# Mutating a minibinder against a bacterial NIPSNAP family protein

The target is a bacterial NIPSNAP family protein.

Target sequence: MIGSAQTAQQPPVEAPSPSLAKDSRCFELRTYYAAPGKLEELHARFRNHTMKLFKKHGMEVVGFWGPTDKDKGSENTLVYVMAFPSREARNKAWQAFAADPEWQAARKESEKNGRLAEKVDSVILKATDYATVK

Starting minibinder: SEREVGRFLEDMLDKLVEKVKAAKSSGVSVEELISDFFSKAEAIIEANGLDVDSMLDNGLMPA

In silico complex, binder last:
């Protein structure tokens, strides 16, 4: 970067922020967009199946949320954050989860009348260096 | 096509799940079965010019 005041406002697009903690675990933000009319069924699958399967596979959840404003997706959106020891551990955990016959039975039963989630976004994150949770 | 690849991977996943059910009585390594499957799935997705992360997160690994 050429030394100028513009460097404070326009960091390199590909460089991660120096404010991310070097000792952070691997966090993952997942955003689910439910199919029309399916949000409560999606919540029910998490409540009745997914939460215990996360525990079975040692997959730590930081929290689950939903937006409250309609124009921000209150009718179709579920948000949650997971923590893993590393990116490699995250990949292995999800692969084991996906291959679990108990999970696949729950998924197929819950989706016999159509999929529950139309789209899943995933973003891998590091904690910031000022966060309490890393 | 993306739809054709997705259906193929789901069929492969169904077969993997049956192997996982059977593995507890046969001594076969479940971890190796799963690792082999996902290595092949990634290769198939890449060979068809599709995005690996999107296909896995939306297709094979929704919770």
């Amino acid at each position: 970067m050429i030394g100028s005041a513009q460097t404070a406002q326009q960091p390199p697009v590909e460089a991660p922020s120096p404010s991310l903690a070097k000792d952070s675990r691997c966090f993952e933000l997942r955003t689910y967009y439910a199919a029309p009319g399916k949000l409560e069924e999606l919540h029910a699958r998490f409540r009745n199946h997914t939460m215990k399967l996360f525990k079975k596979h040692g997959m730590e959840v930081v929290g689950f949320w939903g937006p409250t404003d309609k124009d921000k997706g209150s009718e179709n959106t579920l948000v949650y954050v997971m923590a893993f020891p590393s990116r490699e551990a995250r990949n292995k955990a999800w692969q084991a989860f996906a291959a679990d016959p108990e999970w696949q039975a729950a998924r197929k039963e819950s989706e016999k009348n159509g999929r529950l989630a139309e789209k899943v976004d995933s973003v891998i994150l590091k904690a910031t260096d000022y966060a309490t949770v890393k | 096509s993306e739809r054709e690849v997705g259906r193929f991977l789901e069929d492969m996943l169904d077969k993997l799940v049956e192997k996982v059910k059977a593995a507890k009585s046969s001594g076969v390594s479940v971890e190796e079965l799963i690792s082999d499957f996902f290595s092949k799935a990634e290769a198939i997705i890449e060979a068809n010019g599709l995005d690996v992360d999107s296909m896995l997160d939306n297709g094979l690994m929704p919770a």

Every structure here is modelled, and every verdict on binding is a prediction drawn from that model, not a measurement.

## M61F

We begin with M61F, and predicted affinity is higher. In the binder's C-terminal loop, methionine packs against the target's W94. Phenylalanine keeps that contact and the backbone hydrogen bond to the target's R30, while also reaching Q95 and A98. The broad ring probably covers this helical surface more fully. This mutant becomes the current lead.

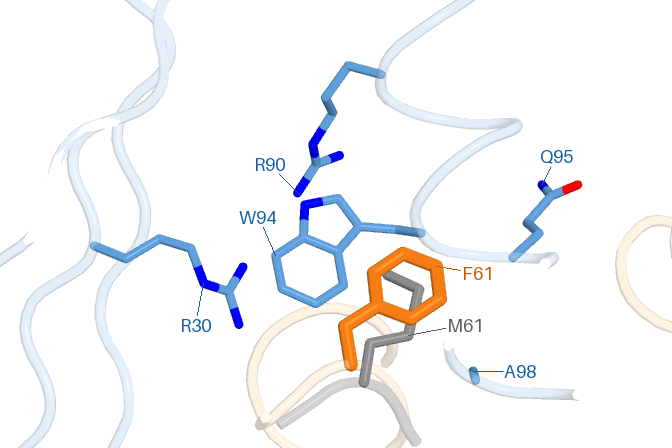
M61F beside the target's R30, W94, Q95 and A98, with the old side chain gray, the new one orange and target residues blue. In every panel, a dashed line is a polar contact in that particular model; some don't hold up in repeat predictions, and the text doesn't count them.

## L13A

With L13A, the design ranks far worse. This leucine in the binder's first helix only grazes the target's A98, A99 and Q104, and alanine just brushes Q104. The binder's V17 also loses the target's A99, so leucine may support the packing around it. We keep L13.

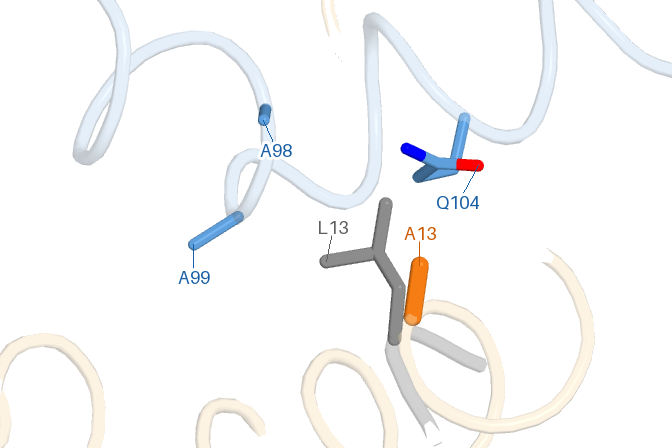
L13A with the target's A98, A99 and Q104.

## K24E + D57N

K24E + D57N is expected to be a stronger binder. On the binder's third helix, D57 forms a salt bridge with the target's R90 but sits near its negative E28. Neutral asparagine removes that repulsion and hydrogen bonds to the target's R30 and R90.

On the first helix, K24 has no lasting contact, whereas glutamate packs against the target's P101, albeit near the like-charged D100. We cannot divide the credit, and both mutations enter the current lead.

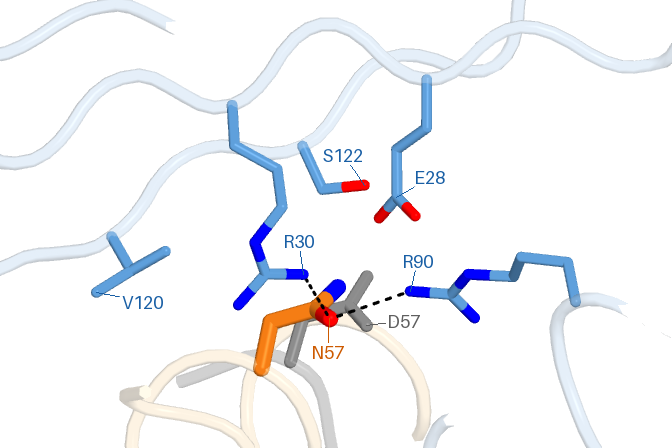
D57N among the target's E28, R30, R90, V120 and S122.

## N57H

Next comes N57H, which ranks worse. Histidine still rests against the target's S122, but the hydrogen bonds to R30 and R90 disappear. Its ring seems unable to meet those arginines as the smaller amide does, so asparagine stays.

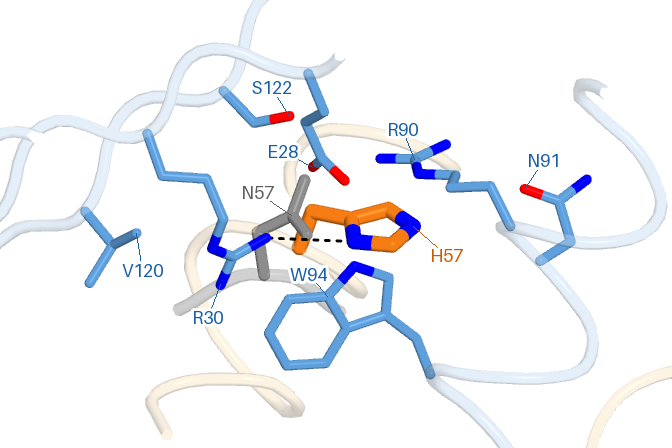
N57H with nearby target residues, including R30, R90 and S122.

## V20I + K21E

V20I + K21E is far less likely to bind, by the model. Both original residues, on the binder's first helix, pack against the target's P101. One mutation adds bulk and the other reverses a charge, but the mutant has no reliable placement, so we cannot read new contacts or blame either change alone. Neither is kept.

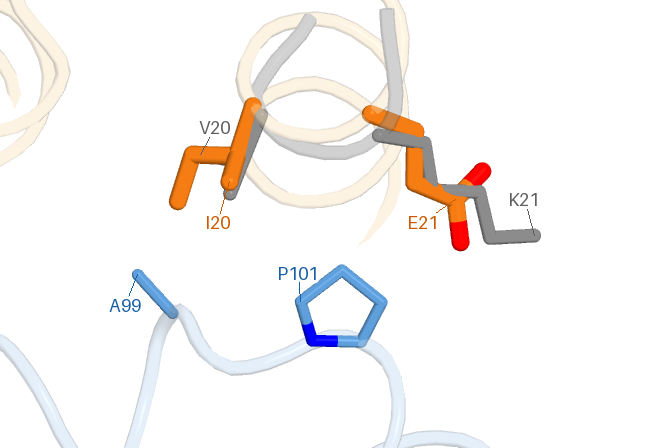
V20I + K21E laid onto the earlier design's pose, near the target's A99 and P101.

## N58M

For N58M, predicted affinity is lower. This third-helix asparagine hydrogen bonds to the backbone of the target's V120. Methionine packs against the target's K119 and V120, and its backbone bonds to R115, but its side chain cannot replace the amide's bond. That polar link to the strand appears to be worth more, and N58 remains.

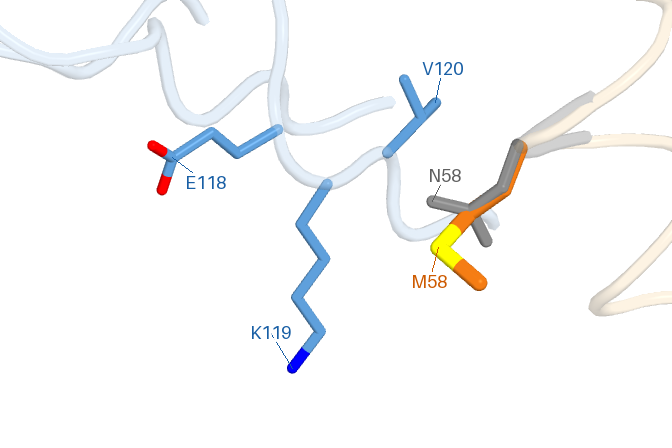
N58M alongside the target's E118, K119 and V120.

## V20N

V20N is expected to be a much weaker binder. Valine's contact with the target's P101 is gone, and asparagine merely skims A99. A polar amide is probably a poor substitute for valine's snug fit against the proline ring. The current lead stands.

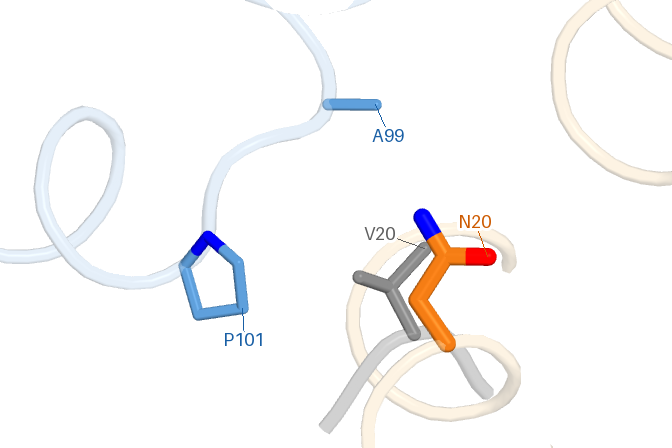
V20N near the target's A99 and P101.

## F38L + F61I

The pair F38L + F61I ranks far worse. In the current lead, F38 on the binder's second helix packs against the target's Q95, and F61 covers W94, Q95 and A98. Losing both rings may leave too little to hold that helix, though the model finds no trustworthy pose and cannot separate the effects. Both phenylalanines stay.

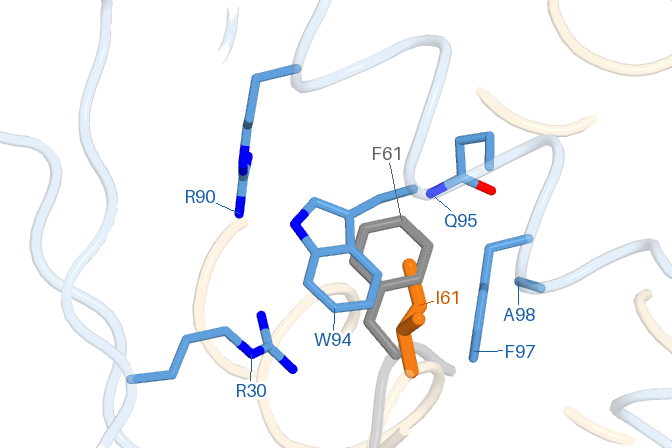
F61I with surrounding target residues, including W94, Q95 and A98.

## L13A in the current lead

We return to L13A, now with E24 and N57 present, and predicted affinity is lower. Leucine's light touch on the target's A98, A99 and Q104 gives way to no persistent contact. The binder's G59 and P62 pick up the target's R107, evidently without compensating. Again, leucine is retained.

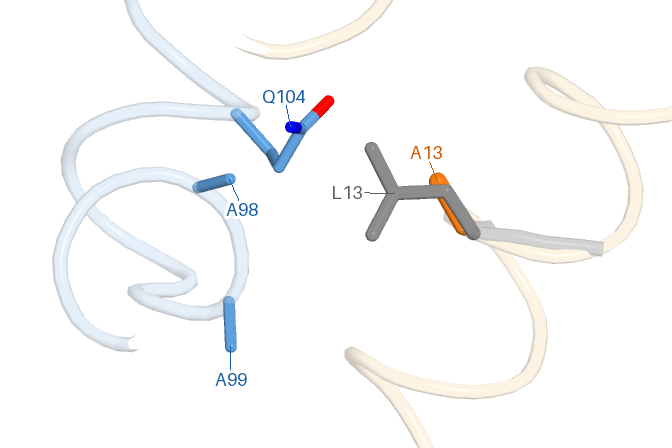
L13A in the current lead, beside the target's A98, A99 and Q104.

## E24F + N57A

By the model, E24F + N57A is less likely to bind. Phenylalanine only glances off the target's P101, where glutamate packs, and alanine gives up the hydrogen bonds to R30 and R90. A salt bridge appears between the binder's E10 and the target's R107. The lost bonds echo N57H, but either mutation could contribute, and we discard both.

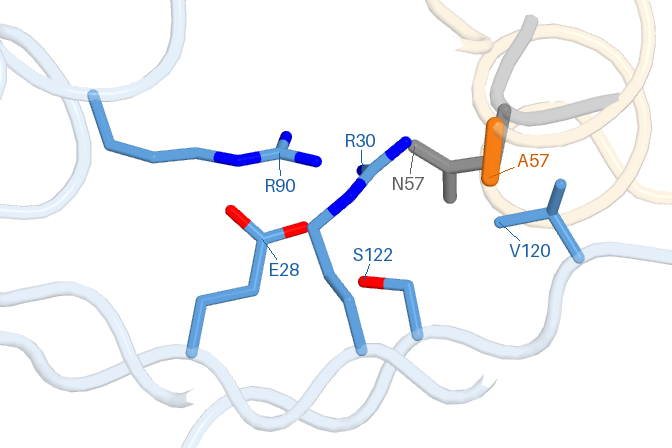
N57A amid the target's E28, R30, R90, V120 and S122.

## V20E + F61Y

V20E + F61Y ranks worse than the current lead. Glutamate packs against the target's A99 instead of P101, and the binder's V17 loses A99. Tyrosine reproduces phenylalanine's contacts, with no new bond from its hydroxyl. That casts suspicion on position 20, although the pair cannot prove it. Neither goes forward.

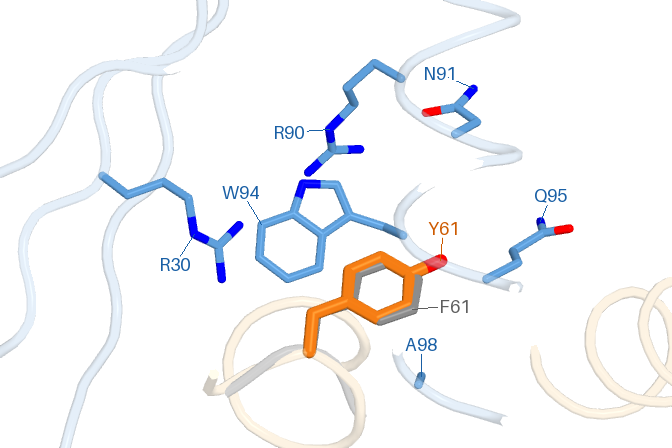
F61Y facing the target's R30, W94, Q95 and A98.

## L13F

With L13F, we expect a weaker binder. The ring packs against the target's A98, A99 and Q104, which leucine only skirts, yet the binder's V17 loses A99 and its P62 loses a backbone bond to the target's R45. Since alanine also ranks worse, leucine may be the size that best suits its neighbors, and it stays.

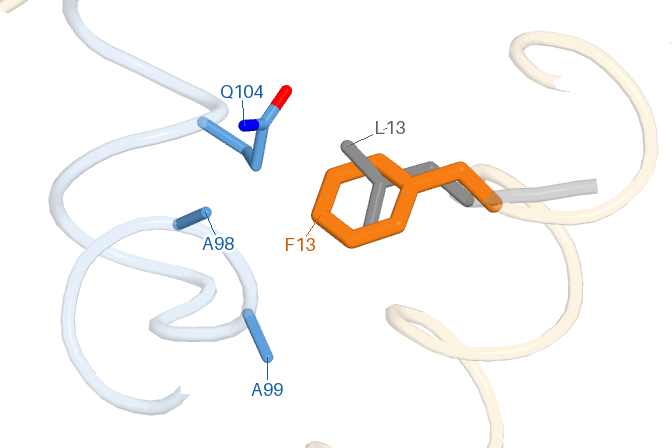
L13F against the target's A98, A99 and Q104.

## V20L

Predicted affinity is much lower for V20L. Leucine is hydrophobic like valine, but it settles on the target's A99 instead of P101, and the binder's V17 loses the target's Q104. Asparagine and glutamate also miss P101, suggesting that valine's compact shape matters beyond its hydrophobicity. We keep V20.

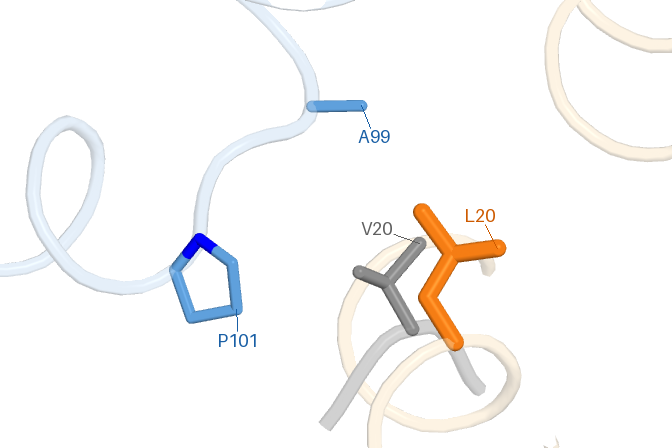
V20L next to the target's A99 and P101.

## P62V

P62V is more likely to bind, by the model. This loop proline makes a backbone hydrogen bond to the target's R45, which valine trades for packing against R107 and V120. The binder's terminal A63 gains a backbone bond to the target's Y32 and contact with F46. Removing proline's constraint may let the tail seat more comfortably. This mutant is now the current lead.

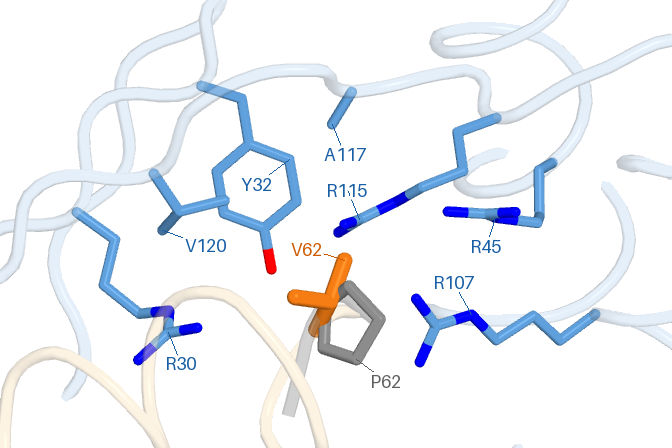
P62V among target residues including Y32, R45, R107 and V120.

## L60D

L60D ranks far worse. This third-helix leucine has only marginal contact with the target's A98 and R107, and aspartate holds none. The binder shifts, losing the salt bridges from its D14 and D53 to the target's K108 and R87, respectively, and the bond from its N57 to the target's R30. Leucine may brace the binder's own structure in a way a charge cannot, so it remains.

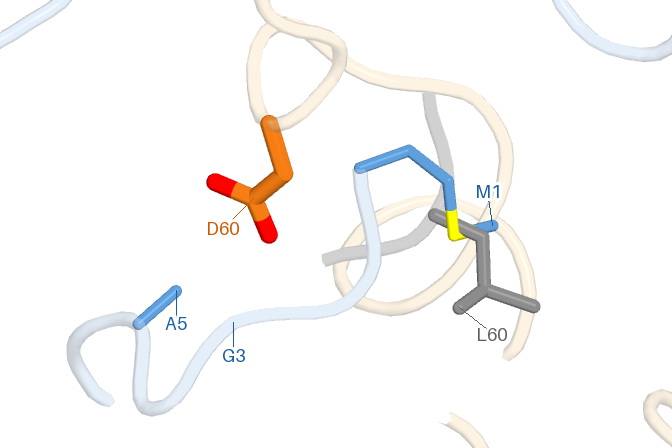
L60D with the old binder laid onto the new pose, and the target's M1, G3 and A5.

## E10P

For E10P, predicted affinity is lower. Neither residue holds a steady target contact from this first-helix position, though the binder's distant A63 loses the target's W103. The contacts offer little explanation, but proline may disturb the helix. Glutamate stays.

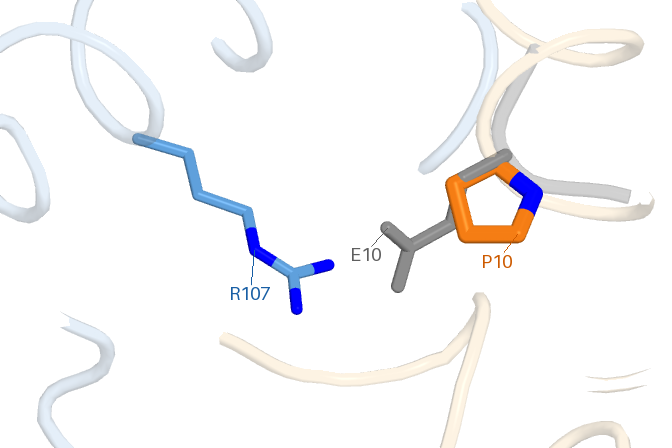
E10P with the target's R107.

## The resulting design

The best design overall carries K24E + D57N + M61F + P62V. It ranks far better than the start, and its predicted interface is confident.

Final sequence: SEREVGRFLEDMLDKLVEKVKAAESSGVSVEELISDFFSKAEAIIEANGLDVDSMLNNGLFVA

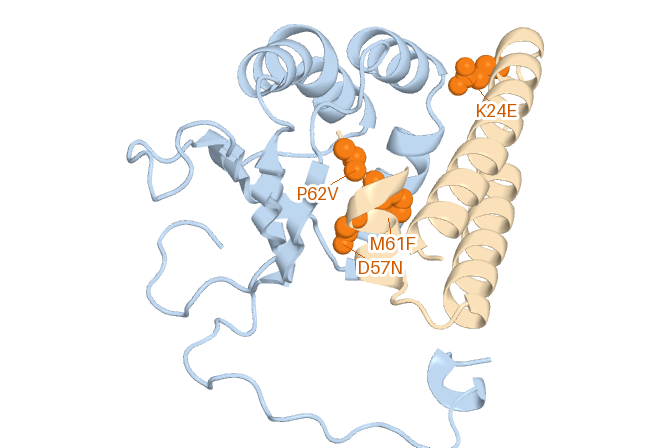
The whole final complex, with the target pale blue, the binder pale orange and side chains that differ from the start as orange spheres.

## What this target wants

The predictions favor a closely fitted C-terminal tail. The binder needs a ring at 61, preferably phenylalanine, over the target's W94, Q95 and A98, and valine at 62 against R107 and V120. The binder's small A63, never varied, nestles among the target's F46, F54, W94, F97 and W103, with backbone bonds to Y32, R45 and T50.

Just before the tail, the model prefers amides: the binder's N57 for the target's R30 and R90, and its N58 for the target's V120 backbone.

Along the target's surface from Q95 to Q104, the binder's L16, V17, V20, K21, I34 and F38 supply largely hydrophobic packing, with compact valine favored at 20. Its D14 and D53 add salt bridges to the target's K108 and R87.

In the binder, the predictions argue against replacing V20, shrinking or enlarging L13, giving up either amide, removing both rings at 38 and 61, or placing aspartate at 60 or proline at 10. Even residues that hardly meet the target can matter to predicted binding.